Side-chain changes in a minibinder for restriction endonuclease subunit S

The target was restriction endonuclease subunit S from Bacillota, possibly a single domain of it.

Target sequence: MPHNTLARSELNYNSGLAKNVHYGDVLIKFGELLDVEKDEIPYITDGAMVNKFRSSKLKNGDVIIADAAEDETVGKCTELVNVGEEIVISGLHTIPCRPTLSFASGYLGYFMNSSAYHTQLLRLMQGTKVSSISKSALQDTVIFYPFDIVEQKKISELFQQLNNLITLHQRKQFSIN

Starting binder sequence: SAQEIIDEILQIIDDFLAEVTNPDVKIQIRKIGKIFKEKGLDLTLEQLEMVKKLVQALIGIYKNKNWGEVKV

The predicted pose of the binder on its target:
């Protein structure tokens, strides 16, 4: 799926036709889930840019991965929920992933931010000075999942509850998985 | 007491780690144990009881053998 290269100066928090997921926000601001209704996401200022990427708008269950960072947080990601009628576009230094399998809402956001998944990414990046992830390297990573959708949902809910207990202490990363 | 609940949670984690062979599950459960050793005393008794229930539920799910793998 395509993404744009818009810098923060090309975004605004006041108005627009589409919201933009910038890698810096994935790394710093957003959690394992990005709630399009509740979380503060900037708009694309230039309407012509929105039309260029309208056909590539994101959906519920899409996972957006930050493919570049200055440190080991590269590969931090967020799963979209409550997109509704909003146009949401994957932005600078992001890889938008659309699952071909049906997962319970929240499962991919939990798993792909987990230590088990991140360790796979780190192994693929060993030996490079620049912390970046290629699409091909990402395709070599594996999702482990219970076949039962109910169990998937329960795992994501349990980790979310654990994270809520921890976030009262203002950690850099909110996930404990 | 809070310490008694904390010790119980850590024992549940240690018992499960002794029987689990999947390295990805081990990583996840060890991380929960580490965080809990660091933060457990900051929680109320009610929160500690909730953590115990959450850990037991996670362990129950991880003991199931009906798991799949898929490449991204």
């Amino acid at each position: 799926m395509p993404h744009n290269t818009l810098a923060r100066s090309e975004l605004n928090y006041n108005s627009g036709l589409a919201k933009n997921v910038h890698y810096g926000d994935v790394l710093i601001k957003f959690g394992e889930l990005l709630d399009v209704e509740k979380d503060e996401i900037p708009y694309i200022t230039d309407g012509a840019m929105v039309n260029k990427f309208r056909s590539s708008k994101l959906k519920n269950g899409d996972v957006i991965i930050a493919d570049a960072a200055e440190d080991e947080t590269v590969g931090k990601c967020t799963e979209l929920v409550n997109v509704g009628e909003e146009i949401v576009i994957s932005g600078l230094h992001t890889i938008p992933c659309r699952p071909t399998l049906s997962f319970a809402s929240g499962y991919l956001g939990y798993f792909m931010n987990s230590s088990a998944y991140h360790t796979q990414l780190l192994r693929l990046m060993q030996g490079t000075k620049v912390s970046s992830i290629s699409k091909s390297a990402l395709q070599d990573t594996v999702i482990f999942y219970p076949f039962d959708i109910v169990e998937q949902k329960k795992i994501s809910e349990l980790f979310q509850q654990l994270n809520n207990l921890i976030t009262l202490h203002q950690r850099k990363q909110f996930s404990i998985n | 007491s809070a310490q008694e609940i904390i010790d119980e949670i850590l024992q549940i984690i240690d018992d499960f780690l002794a029987e689990v062979t999947n390295p990805d599950v081990k990583i996840q459960i060890r991380k929960i144990g580490k965080i809990f050793k660091e933060k457990g005393l900051d929680l109320t008794l009610e929160q500690l009881e909730m953590v115990k229930k959450l850990v037991q539920a996670l362990i129950g799910i991880y003991k199931n053998k009906n798991w799949g793998e898929v490449k991204v």

All structures here were predicted, and every outcome reflects a computed interface score rather than a measured affinity.

The first mutant changed binder Leu54 to Ile and Glu69 to Met, and was superior to the start by the score. Position 54, in the third helix, still lay against target Leu158, Gln161 and Leu162, while position 69, on the binder's strand, stayed against target Val142 and Phe144. Methionine may suit those nonpolar neighbors better than glutamate, though neither change was tested alone. Both were carried forward.

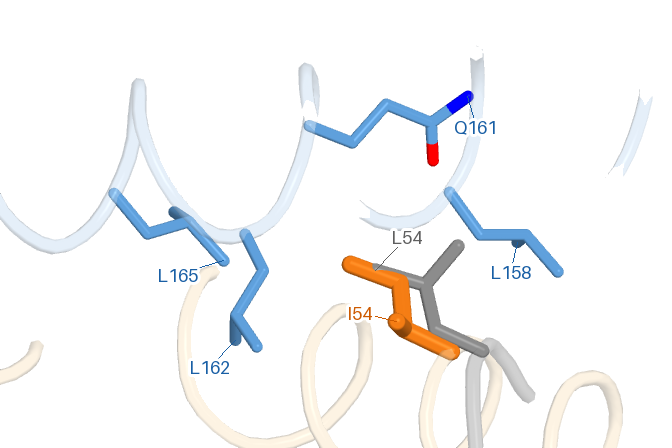
Binder Leu54 to Ile, with the old side chain gray, the new one orange, and target Leu158, Gln161, Leu162 and Leu165 blue. Here and below, any dashes link polar atoms that lie close in one sampled model; the discussion ignores those that don't recur across predictions.

Changing binder Leu43 to Gln and Leu58 to Val gave a mutant far inferior to the best design so far. Loop residue Leu43 had touched target His169, and helical Leu58 had rested on target Leu158 and Phe159. The mutant could not be placed reliably. A shorter valine might underfill that hydrophobic patch, but its effect could not be separated from the glutamine's.

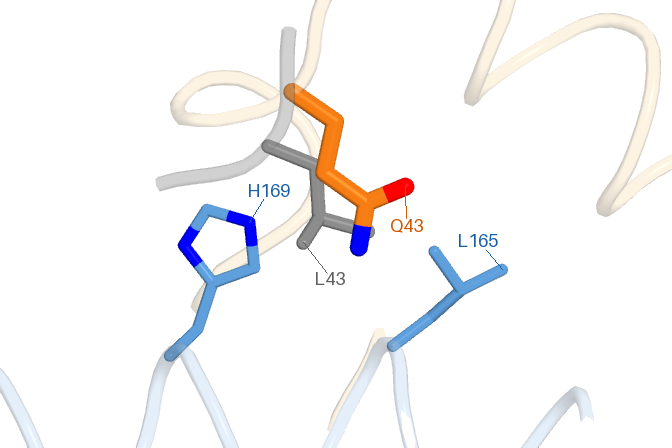
Binder Leu43 to Gln, beside target Leu165 and His169.

Binder Leu43 to Met, on its own, left the score about level and was not kept. Methionine met target Leu165 and Ile166 instead of His169, suggesting that this loop position could accept another nonpolar side chain with different partners.

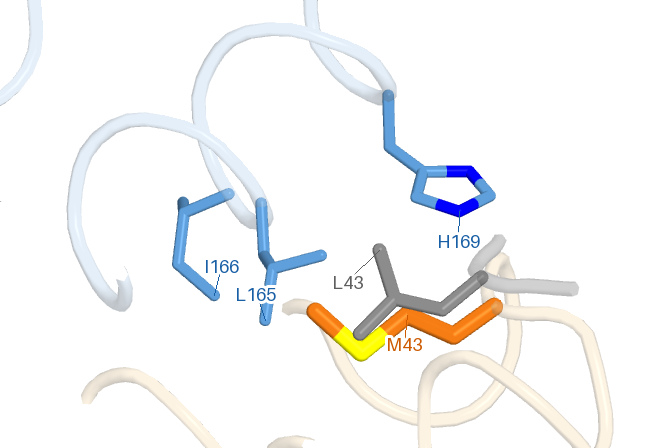
Binder Leu43 to Met, with target Leu165, Ile166 and His169.

With binder Ile61 changed to Ser, the design was far inferior by the score. From the third helix, isoleucine had contacted target Glu151, Lys154 and Ile155; with serine, the binding arrangement became uncertain. A small polar group probably could not cover the target's isoleucine and the carbon stems of its charged neighbors.

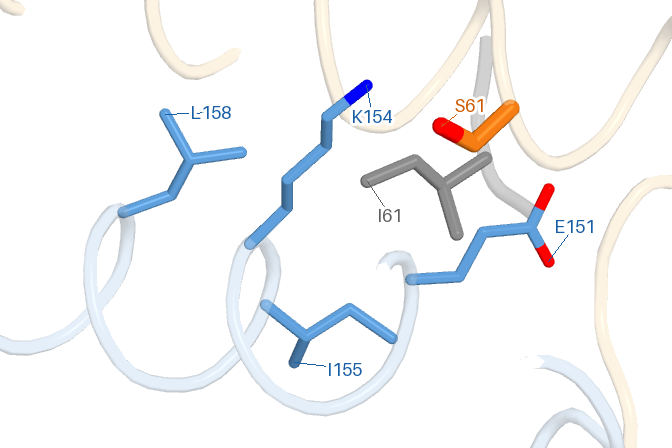
Binder Ile61 to Ser, overlaid on the earlier design's pose, with target Glu151, Lys154, Ile155 and Leu158.

The next mutant paired binder Lys39 to Gln with Leu43 to Ser and was inferior by the score. Loop residue Lys39 had touched target His169 and made a backbone hydrogen bond with it, whereas Gln39 lay against target Gln170. Ser43 kept contact with target His169 and added a hydrogen bond, which apparently did not make up for what the loop had lost.

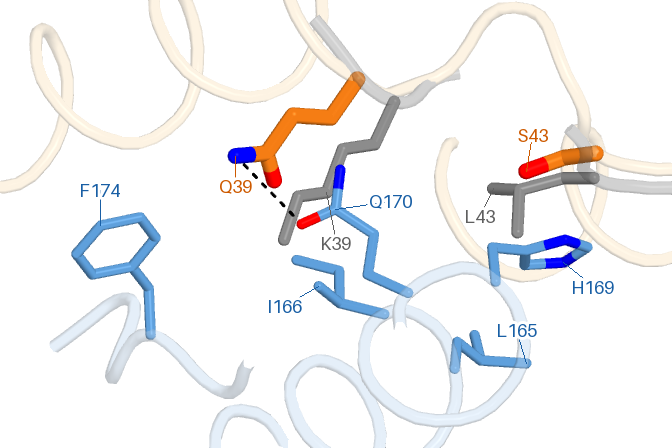
Binder Lys39 to Gln and Leu43 to Ser, near target Ile166, His169 and Gln170.

Binder Lys39 to Met together with Leu43 to Asp proved far inferior. Both original residues had met target His169, and the mutant yielded no dependable model of the complex. Placing a charge near target Leu165 and Ile166 may have been costly, although the methionine could also have contributed.

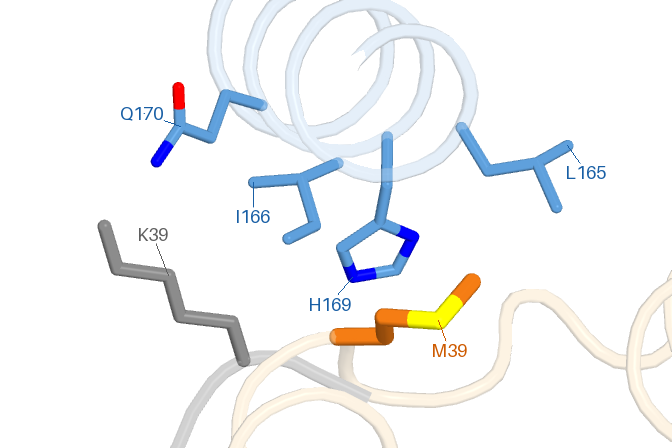
Binder Lys39 to Met, with target Leu165, Ile166, His169 and Gln170.

Changing binder Ala57 to Phe made the design far inferior by the score. Alanine, in the third helix, had sat against target Leu158. The mutant's placement was uncertain, but a plausible reading is that a space suited to a methyl group had no room for an aromatic ring.

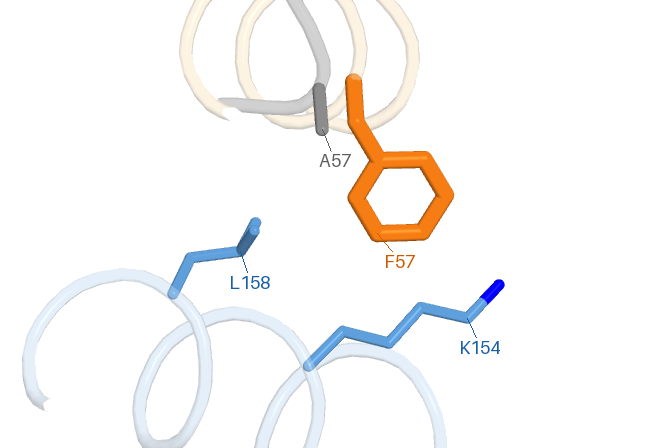
Binder Ala57 to Phe, overlaid on the earlier design's pose, with target Lys154 and Leu158.

A mutant combining binder Gln28 to His and Asn66 to Tyr was far inferior. Gln28, in the second helix, had touched target Ser114 and hydrogen-bonded to the backbone of target Ser115. Loop residue Asn66 had bonded backbone to backbone with target Phe147. Either ring might have disturbed these close polar contacts, but there was no trustworthy structure to show it.

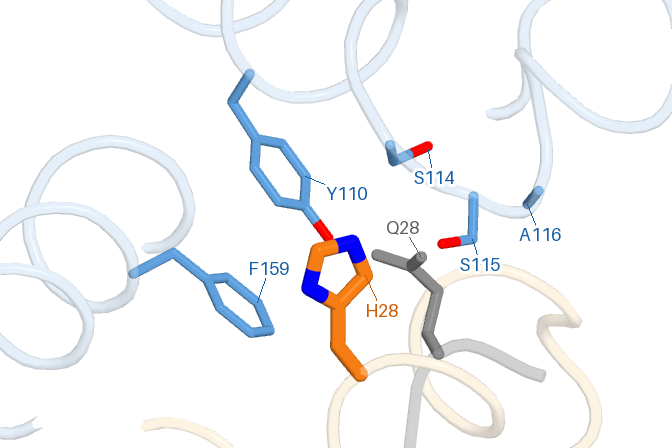
Binder Gln28 to His, near target Tyr110, Ser114, Ser115 and Ala116.

Binder Asp42 to Glu with Val72 to Phe scored about the same as the best design so far, and neither was retained. Loop position 42 lost its hydrogen bond to target His169 and found no stable partner. At the binder's tip, phenylalanine kept the backbone bond to target Thr141 and contact with Leu138 and Ile143, leaving Tyr117 while reaching Cys97, Met112 and Gln139. Gains and losses may have cancelled.

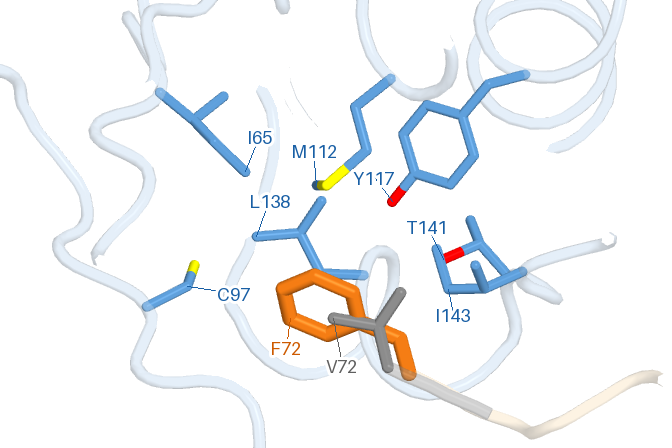
Binder Val72 to Phe, among target Cys97, Met112, Tyr117, Leu138, Thr141 and Ile143.

Pairing binder Asp42 to Glu with Tyr62 to Phe also left the score essentially unchanged, and the pair was set aside. Position 42 again let go of target His169. In the third helix, Tyr62 had only grazed target Phe159, and phenylalanine merely brushed target Tyr110 and Ile155. Neither the aspartate nor the tyrosine hydroxyl appeared essential.

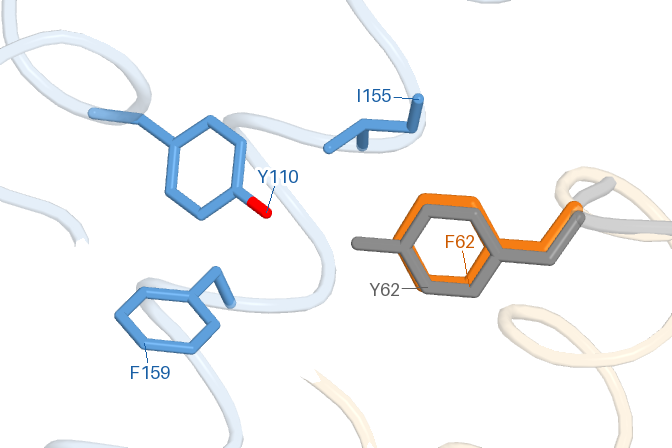
Binder Tyr62 to Phe, with target Tyr110, Ile155 and Phe159.

Binder Leu43 to Lys plus Asn64 to Asp was far inferior by the score. Leu43 had rested on target His169, and loop residue Asn64 had hydrogen-bonded to target Glu151. The new contacts could not be established. Aspartate would be expected to repel that glutamate, though lysine might also have been a poor substitute for leucine.

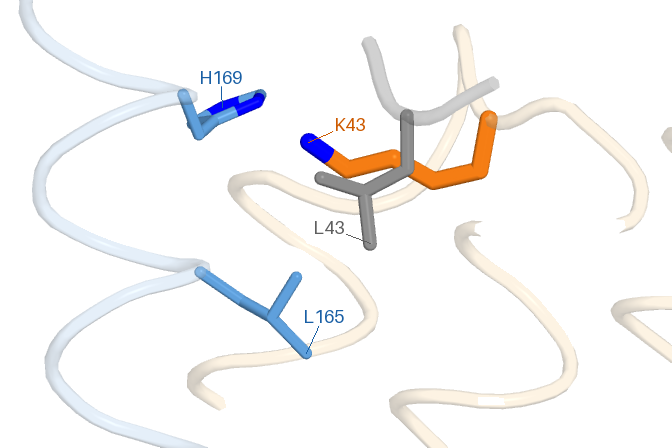
Binder Leu43 to Lys, overlaid on the earlier design's pose, with target Leu165 and His169.

Changing binder Gln28 to Glu and Ile35 to Pro produced a superior score. Both lay in the second helix. Glu28 hydrogen-bonded to the target backbone at Ala116 as well as Ser115, consistent with a carboxylate's ability to accept bonds from backbone amides. Proline, which often distorts helices, only skimmed target Ile166, where binder Ile35 had rested. The glutamate offers the readier explanation, but neither change was isolated. Both were carried forward.

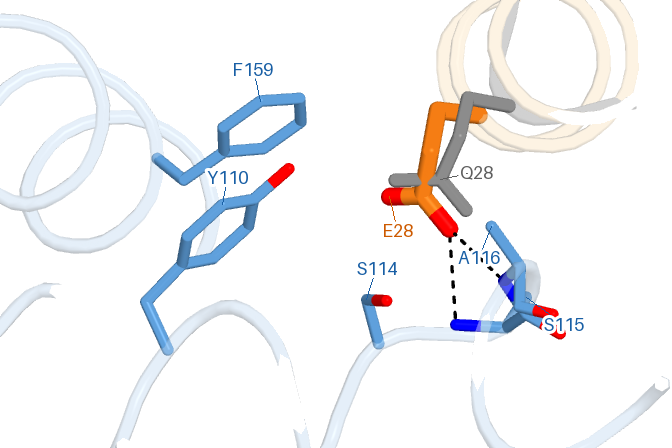
Binder Gln28 to Glu, near target Tyr110, Ser114, Ser115 and Ala116.

The single change of binder Asp24 to Tyr was superior by the score and was kept. From the second helix, aspartate had touched only target Ala116, while tyrosine also reached Gln120 and Phe144. Binder Glu28 gained a hydrogen bond to target Tyr110 as well. The large ring probably helped by covering surface beyond the aspartate's reach.

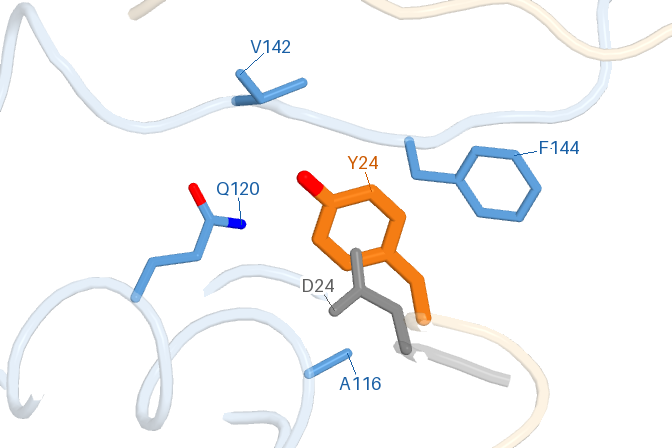
Binder Asp24 to Tyr, with target Ala116, Gln120, Val142 and Phe144.

Binder Ile61 to Ala was far inferior to the best design so far. Alanine still touched target Ile155 but no longer reached Glu151 or Lys154, and new contacts from binder Tyr62 did not compensate. Together with the serine mutant, this suggested that position 61 needed bulk, and that being nonpolar was not enough.

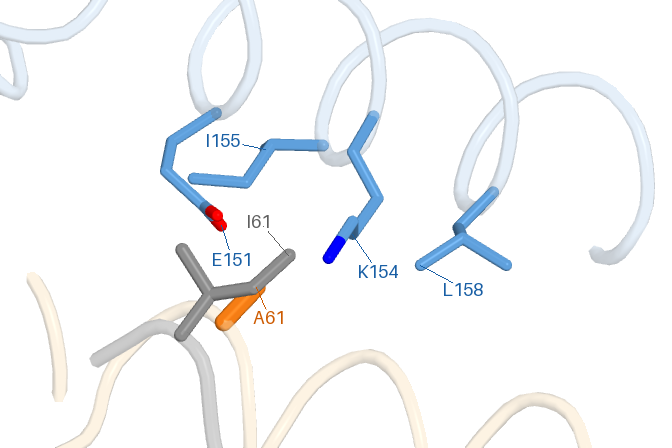
Binder Ile61 to Ala, with target Glu151, Lys154, Ile155 and Leu158.

Changing binder Trp67 to Arg and Gly68 to Tyr gave a far inferior score. On the binder's strand, tryptophan had spanned target Phe144, Tyr145, Pro146 and Ile155, while glycine had paired with the backbone of target Tyr145. No reliable bound arrangement emerged. Losing the broad aromatic surface, crowding the paired strands, or both could account for this.

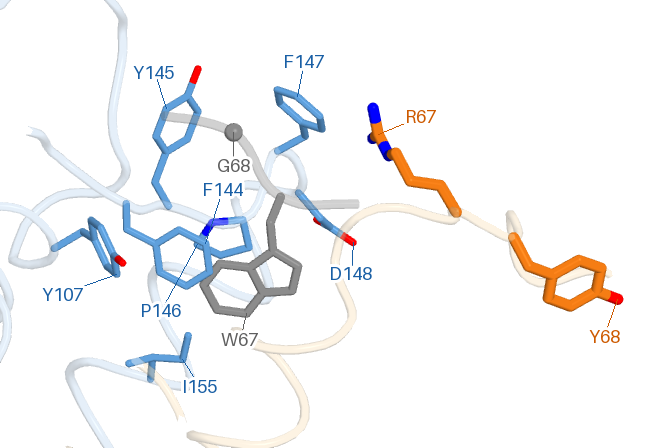
Binder Trp67 to Arg and Gly68 to Tyr, overlaid on the earlier design's pose, near target Phe144, Tyr145, Pro146 and Ile155.

Binder Ile54 to Thr with Asn66 to His was inferior by the score. Threonine stayed against target Leu158 and Leu162 but lost Gln161, while histidine preserved the backbone bond to target Phe147. A smaller, more polar residue may have fitted the leucine-rich helix less well, although the histidine's share was unknown.

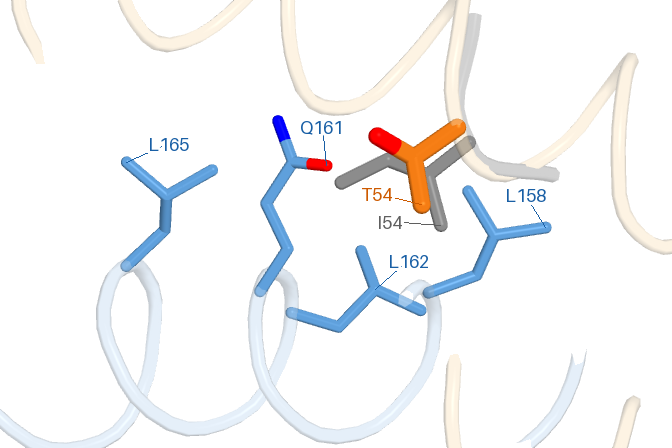
Binder Ile54 to Thr, with target Leu158, Gln161, Leu162 and Leu165.

The best design overall carried Asp24 to Tyr, Gln28 to Glu, Ile35 to Pro, Leu54 to Ile and Glu69 to Met. It was far superior to the start by the score, and its interface was predicted with confidence.

Final binder sequence: SAQEIIDEILQIIDDFLAEVTNPYVKIEIRKIGKPFKEKGLDLTLEQLEMVKKIVQALIGIYKNKNWGMVKV

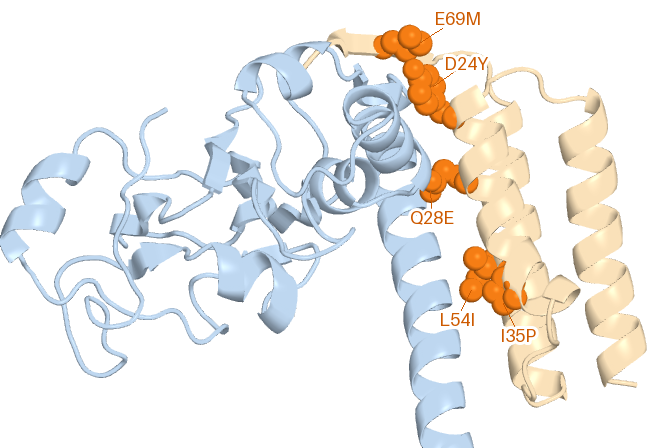
The whole final complex, with the target pale blue, the binder pale orange, and side chains that differ from the start as orange spheres.

Against this target, the predictions favored a nonpolar binder face along the target helix bearing Ile155, Leu158, Phe159 and Leu162. That face comprised Ile54, Leu58, a small Ala57 and a bulky Ile61. They also favored backbone pairing along target Thr141 to Phe147 through binder positions 66, 68, 70 and 72, with aromatic Trp67, compact Gly68 and nonpolar side chains at 69, 70 and 72. Near target Ser115 and Ala116, the preferred binder had an aromatic ring at 24 and a hydrogen-bond acceptor at 28, while its Asn64 offered target Glu151 a neutral partner.

The predictions most clearly disfavored shrinking binder position 61 or placing a large ring at 57. Less certainly, because the changes came in pairs, they argued against polar or charged residues at 43, smaller ones at 54 or 58, an acid at 64, rings at 28 or 66, and replacing Trp67 and Gly68.